User: A lone tryptophan sits among the aromatic strand residues of a cold-shock protein from an unclassified Methylocystis. How do substitutions change a nanobody against this target?

The target, possibly one domain of the protein: MQLGTIKYYSPERGFGFVRPDSGGASVFFHSDVLQHARIEGVTPGLKVYFETAADLRRGTEWVEKVKPGGAPIASKGTTP

The starting nanobody: QVQLQESGGGLVQAGGSLRLSCTYSGQTSNIQIVGWFRQAPGKERETVATIFLYVDRTQYADAVKGRFTISRDNAKDTVYLEMNSLKPEDTAVYYCASGSAGRSGFIFDNWGQGTQVTVSS

Folding the sequences together gives this model.
């Protein structure tokens, strides 16, 4: 899975877009992927991990699976 | 049900321009995306361009990038395809279709009757 940032989400319309943090174009997702991952309260800026699938005949790409963005790996030796 | 009506097709010389219109009506609140497709004789239908109705996002086939522009006017329930620098290879029946998000992408389940575009050399 790769890390991305939610750029748009409409629960009323049932879809959104996630931008890979590594760069590149935003990728479409259907709201069902959020439901299956039990992710709630989605707003732009939310971090998620995601996997994509593609339809080569149509030249399209979409999010197939998502899970919550993890906390950053704790810095070594850093204390609050 | 959704009804779609294409207009603006015709005969044009290579290098010329046309603007296609697609007006949609009926149960339109579920339409999320509109696409232009084309089919030349003896070939499979192919995607030309798509536009989302409620997000500022478009997509184009490589063969038309830089020459064609898809746009929308939601107040008129109309999507346009501006076709510039037309080539004989662009000759086809052009179809408008409306769709919605499915889990694996978009499903285009309502189609217009098509409009003929013929580009002469």
């Amino acid at each position: 899975m790769q890390l991305g940032t939610i750029k748009y989400y409409s629960p009323e319309r049932g879809f959104g877009f996630v931008r890979p943090d590594s760069g590149g174009a935003s990728v479409f997702f259907h709201s069902d992927v959020l439901q299956h991952a039990r992710i709630e309260g989605v707003t732009p800026g939310l971090k998620v991990y995601f996997e994509t699938a593609a339809d080569l005949r149509r030249g399209t790409e979409w999010v197939e699976k998502v899970k919550p963005g993890g906390a950053p790996i704790a810095s070594k030796g850093t204390t609050p | 049900q959704v009804q779609l009506q294409e207009s603006g097709g015709g005969l044009v010389q290579a290098g010329g321009s046309l603007r296609l219109s697609c007006t949609y009506s009926g149960q339109t609140s579920n339409i999320q995306i509109v696409g232009w497709f084309r089919q030349a004789p003896g070939k499979e239908r192919e995607t030309v361009a798509t536009i989302f109705l409620y997000v500022d996002r478009t997509q184009y086939a490589d063969a038309v990038k830089g020459r064609f522009t898809i746009s929308r006017d939601n107040a008129k329930d109309t999507v346009y395809l501006e076709m510039n620098s037309l080539k004989p290879e662009d000759t086809a029946v052009y179809y408008c279709a409306s769709g919605s998000a499915g889990r694996s992408g978009f499903i285009f389940d309502n189609w217009g009757q098509g409009t003929q575009v013929t580009v002469s050399s």

Reply: Every structure and outcome here is computed, and none is a measurement of binding. Residues are numbered sequentially along each chain, without an antibody scheme. Each variant is compared with the parent, the best design so far, initially the starting nanobody, which has no reliable pose.

User: What comes of Q59N in CDR2 with S104I and F106W in CDR3?

Reply: The variant is a poorer predicted binder. Neither design docks convincingly, so contacts cannot explain the difference.

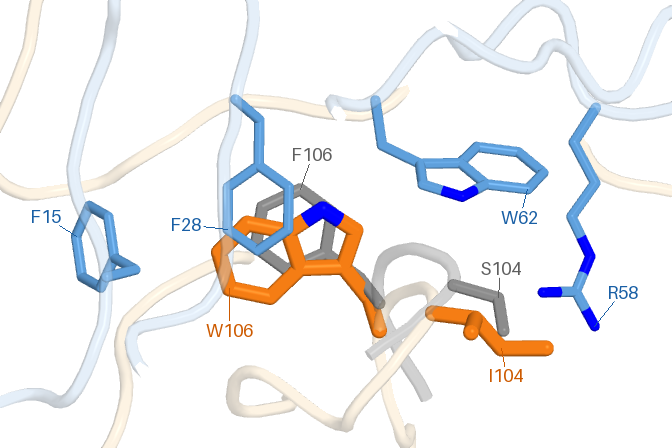
F106W and S104I near target Phe15, Phe28, Arg58 and Trp62, with old side chains gray, new ones orange and target residues blue. Only one of the repeated predictions is pictured each time, with dashes for its possible hydrogen bonds; some don't hold up in repeat predictions, and the text doesn't count them.

User: And Q32D in CDR1?

Reply: This gives a better predicted binder, the new parent. A credible pose emerges, with the binder's Asp32 forming a salt bridge to target Arg13 and resting against target Phe15. The negative charge, which glutamine lacks, probably anchors CDR1 to that arginine's loop.

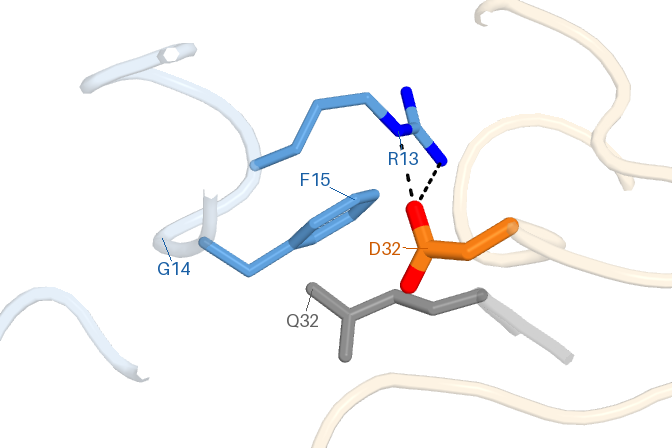
Q32D with target Arg13, Gly14 and Phe15.

User: What about F52Y and Y54R in CDR2, plus R103W in CDR3?

Reply: They make a far poorer predicted binder, with no dependable pose. In the parent, Phe52 lies against target Phe15 and Phe17, Tyr54 against target Arg13, and Arg103 pairs with the target's own Asp32. Charge repulsion at 54 or the lost salt bridge could contribute, but the effects cannot be separated.

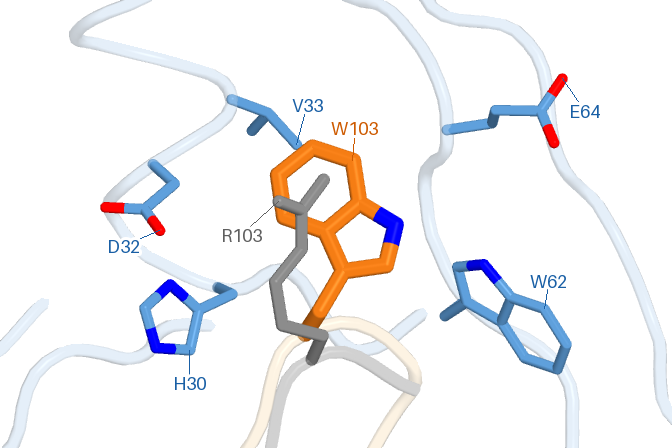
R103W near target His30, Asp32 and Trp62.

User: How does Y54V do?

Reply: It is a poorer predicted binder, and the pose becomes uncertain. Tyrosine offers target Arg13 a broad ring to lie against, which a short, branched valine presumably cannot replace.

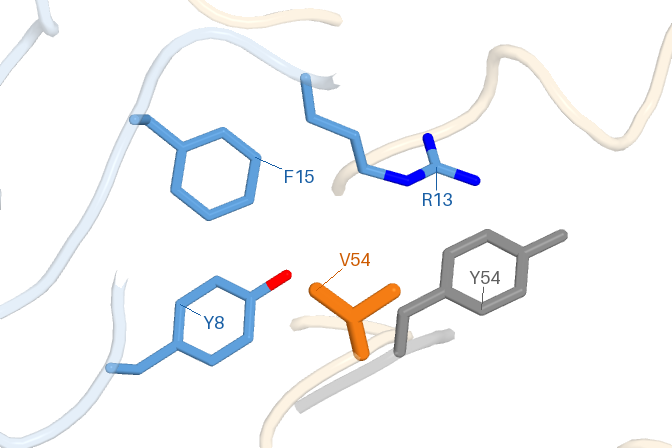
Y54V with target Tyr8, Arg13 and Phe15.

User: And F52I?

Reply: Predicted binding is about the same, so the parent stays. Isoleucine meets target Phe15 and Phe17 as phenylalanine does, suggesting that a ring is unnecessary here.

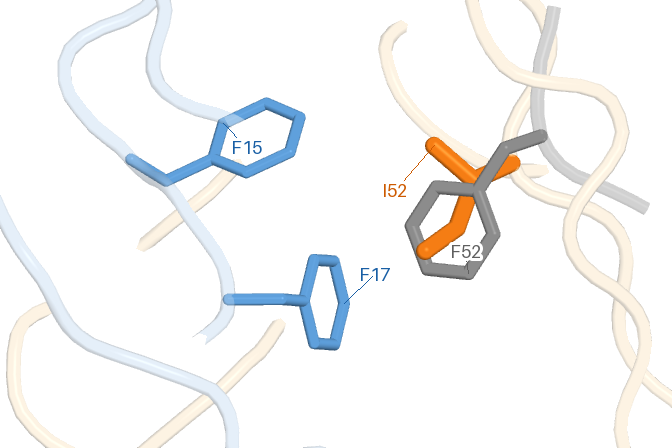
F52I beside target Phe15 and Phe17.

User: What does N30Q in CDR1 do?

Reply: It makes a comparable predicted binder and is not kept. Asn30 only grazes target Arg13, and the longer glutamine finds no lasting partner, so little seems at stake.

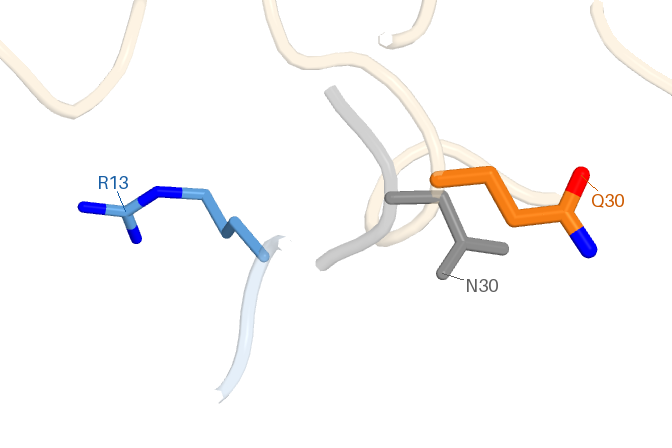
N30Q near target Arg13.

User: What about S104F in CDR3?

Reply: The variant is a far better predicted binder and becomes the parent. Both residues touch target Trp62, but phenylalanine offers the indole a large nonpolar face where serine offers little, which likely explains the gain. Next door, the binder's Arg103 gains contact with target His30 and loses its salt bridge to target Asp32.

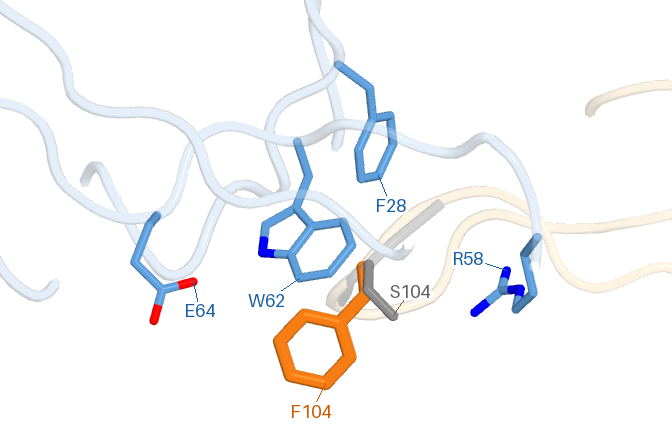
S104F with target Phe28, Arg58, Trp62 and Glu64.

User: How does Y54G fare?

Reply: It yields a poorer predicted binder. Glycine gives up the packing on target Arg13 and merely brushes target Tyr8. A backbone hydrogen bond to Arg13 shifts from the binder's Ser29 to Asn30, and Arg103 recovers its salt bridge, but neither apparently makes up for the ring.

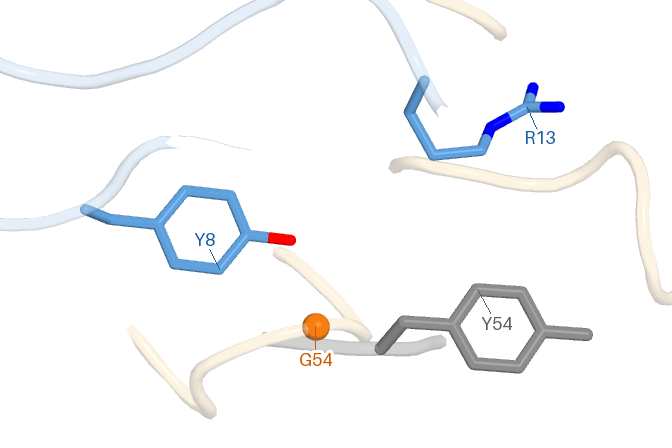
Y54G with target Tyr8 and Arg13.

User: And Y54G together with N30G and, in CDR3, S100V?

Reply: This too is a poorer predicted binder. Gly30 makes a backbone hydrogen bond to target Arg13 and Arg103 regains its salt bridge, while position 100 stays clear of the target. However, the ring at 54 is gone and the binder's Arg57 leaves target Phe17. Since Y54G alone is unfavorable, it may be enough to explain the result.

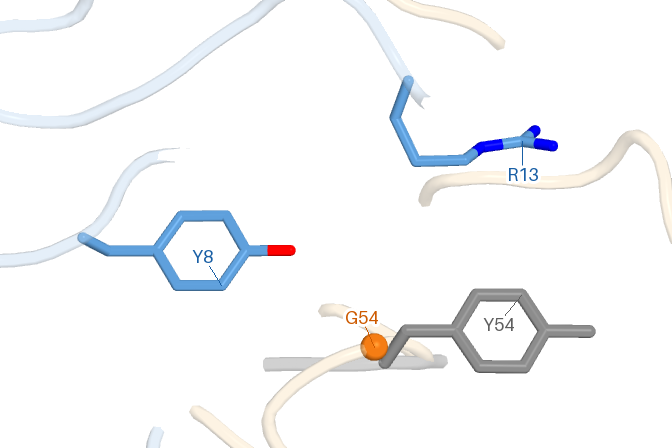
Y54G in the triple variant, with target Tyr8 and Arg13.

User: What happens with R103H, G105D and F106E, all in CDR3?

Reply: The result is a much poorer predicted binder that cannot be placed reliably. In the parent, Arg103 contacts target His30 and Asp32, Gly105 skims target Phe28, and Phe106 nestles among target Phe15, Phe17 and Phe28. Burying carboxylates against those rings is plausibly costly, though no substitution is isolated.

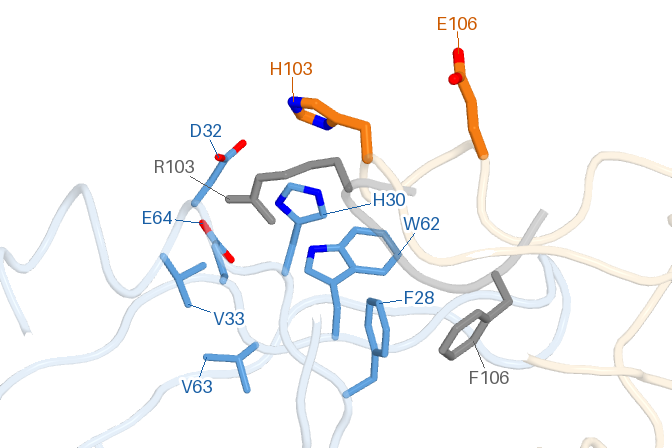
R103H and F106E near target Phe28, His30, Asp32 and Trp62.

User: What about F52S?

Reply: It is neither a better nor a poorer predicted binder, and the parent stands. Serine drops the contact that Phe52 makes with target Phe17, while Arg103 regains its salt bridge. Position 52 appears to carry little of the interface.

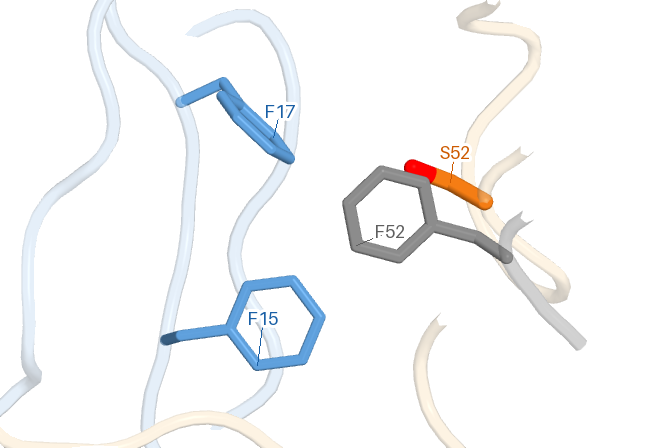
F52S beside target Phe15 and Phe17.

User: And Y54D and R57Y in CDR2 with F106L?

Reply: Together they give a far poorer predicted binder, without a trustworthy pose. They replace Tyr54 on target Arg13, Arg57 on target Phe17 and Phe106 on the target's three clustered phenylalanines. Leucine may fill that cluster less well, but any of the substitutions could be responsible.

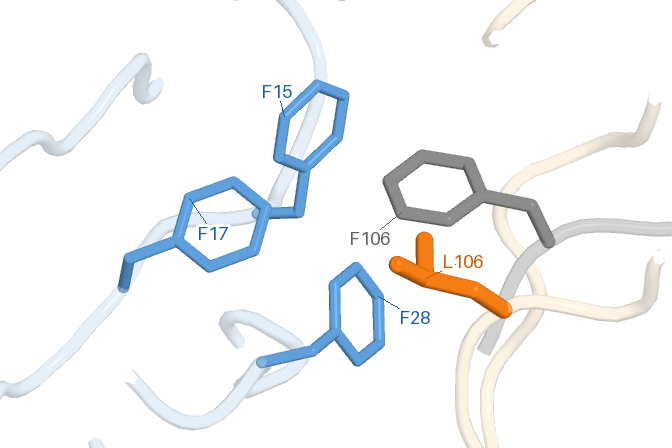
F106L with target Phe15, Phe17 and Phe28.

User: How does F52W turn out?

Reply: It is a far poorer predicted binder. Where Phe52 touches only target Phe17, tryptophan also reaches Phe15 and Phe28, and the binder's Phe106 loses both of those. Arg103 regains its salt bridge, yet the bulky indole seems to crowd out a more valuable ring.

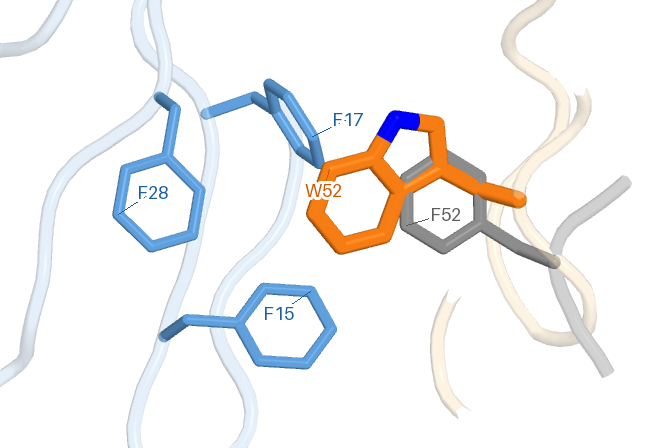
F52W with target Phe15, Phe17 and Phe28.

User: What about N30G alone?

Reply: Predicted binding is essentially unchanged, and the parent is retained. Glycine skims target Arg13 just as asparagine does, so this side chain looks dispensable.

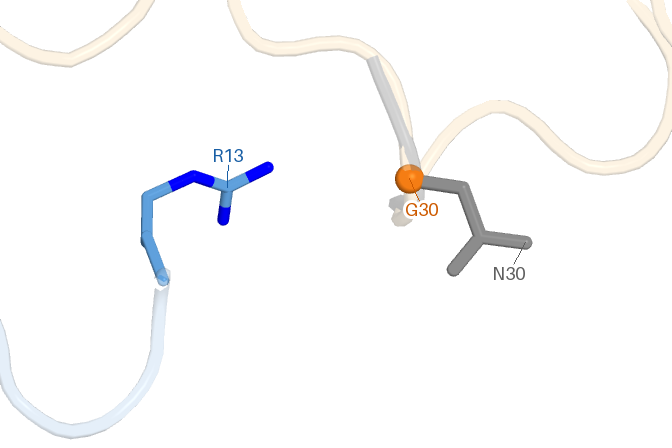
N30G near target Arg13.

User: And N30G and F52S with V55A in CDR2?

Reply: This combination is a better predicted binder, and all three substitutions pass into the new parent. Gly30 still skims target Arg13, and Ser52 only brushes target Phe17. Val55 lies on target Tyr8 and Phe15, whereas Ala55 lies on Tyr8 and Phe17. Smaller side chains may let CDR2 settle more comfortably. N30G and F52S are each neutral alone, but V55A is never seen separately, so the gain belongs to the set.

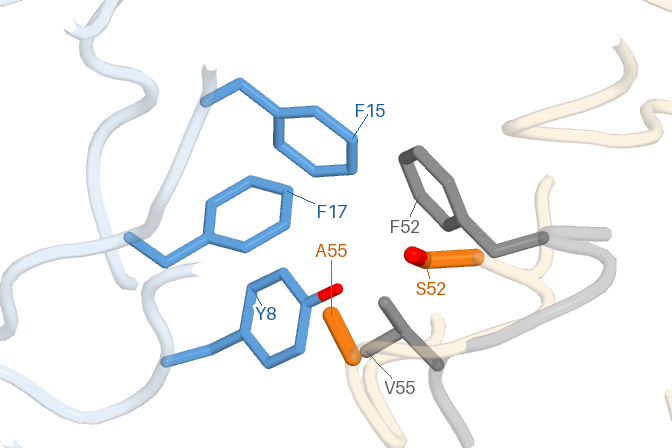
V55A and F52S with target Tyr8, Phe15 and Phe17.

User: What does I33A in CDR1 change?

Reply: It gives an equivalent predicted binder and is not carried forward. Neither side chain keeps a contact with the target.

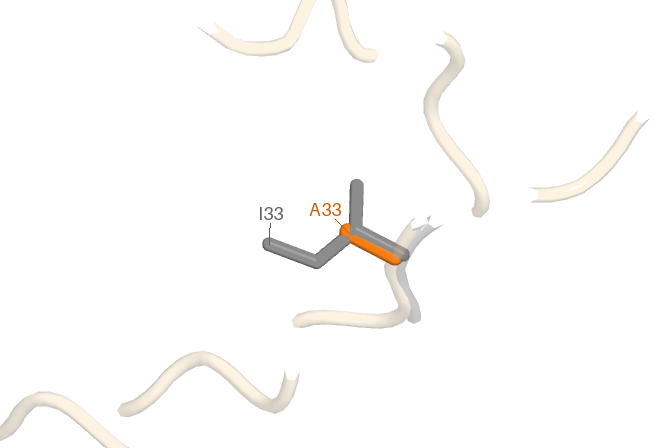
I33A, with no target residue close enough to be drawn.

User: What about S29I, I31P and D32S, all in CDR1?

Reply: A far poorer predicted binder results. The backbone hydrogen bonds from the binder's Ser29 and Ile31 to target Arg13 fade to glancing contacts, although Gly30 gains one. Ser32 still touches target Phe15 but offers Arg13 a hydrogen bond in place of a salt bridge. Lost charge and proline's restricted backbone could both loosen the grip on that arginine.

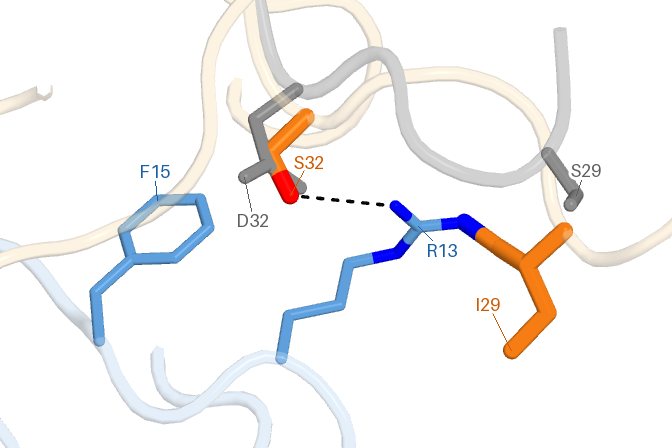
D32S and S29I with target Arg13 and Phe15.

User: And R103P?

Reply: The variant is a poorer predicted binder. In this parent, Arg103 lies against target His30 and Asp32 and forms a salt bridge with the latter. Proline only grazes target Phe28 and His30, probably because it lacks the reach and charge, and it may also constrain the loop.

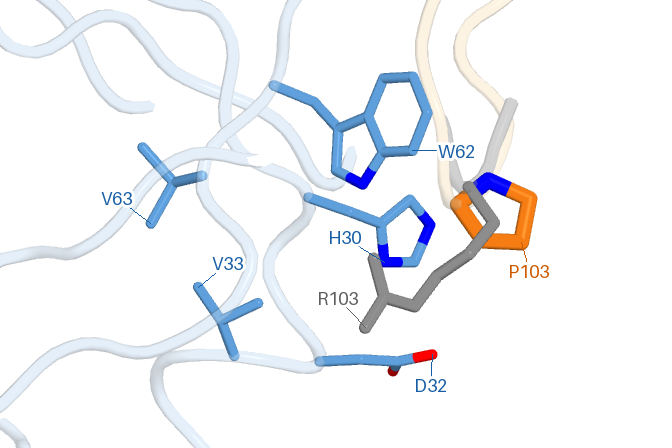
R103P near target His30, Asp32 and Trp62.

User: How do Y54R, G105D and F106Y fare together?

Reply: They produce a much poorer predicted binder with no settled pose. The parent's Tyr54 rests on target Tyr8 and Arg13, Gly105 skims target Phe28, and Phe106 fills the phenylalanine cluster. A positive charge beside Arg13, or new polar groups against the rings, could each be to blame.

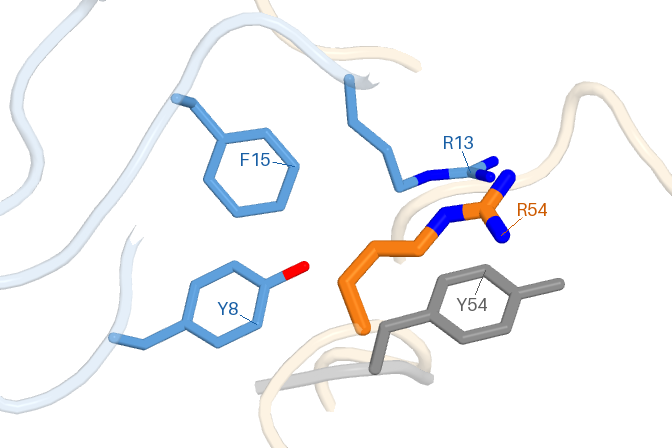
Y54R, with the variant laid onto the parent's pose, near target Tyr8, Arg13 and Phe15.

User: Which design is best overall?

Reply: The one carrying N30G, Q32D, F52S, V55A and S104F. It is a far better predicted binder than the start, though its modelled interface is only moderately confident.

Its sequence: QVQLQESGGGLVQAGGSLRLSCTYSGQTSGIDIVGWFRQAPGKERETVATISLYADRTQYADAVKGRFTISRDNAKDTVYLEMNSLKPEDTAVYYCASGSAGRFGFIFDNWGQGTQVTVSS

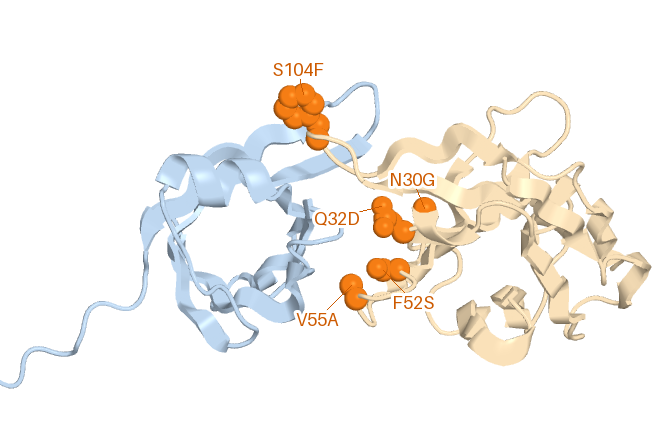
The whole final complex, with the target pale blue, the binder pale orange and side chains that differ from the start as orange spheres.

User: So what does this target want from a binder?

Reply: The predictions favor aromatic packing on its strands, flanked by complementary charges. On the binder, that means phenylalanine at 104 against target Trp62, aspartate at 32 and tyrosine at 54 against target Arg13, and the CDR1 backbone at 29 and 31 hydrogen-bonding to that same arginine. Arginine at 103 suits target His30 and Asp32, though its salt bridge comes and goes. Phe106 appears central, contacting target Phe15, Phe17 and Phe28, but it is never substituted alone. The binder's Ala55, Arg57 and Ala101 complete the cover over the target's rings.

Binder positions 30 and 33 tolerate the substitutions tried, and small residues at 52 and 55 do well together alongside Gly30. The predictions argue against tryptophan at 52, valine or glycine at 54 and proline at 103. Less certainly, since the evidence comes from combined substitutions, they also discourage disturbing CDR1's hold on target Arg13 or putting charged or polar groups at 105 and 106.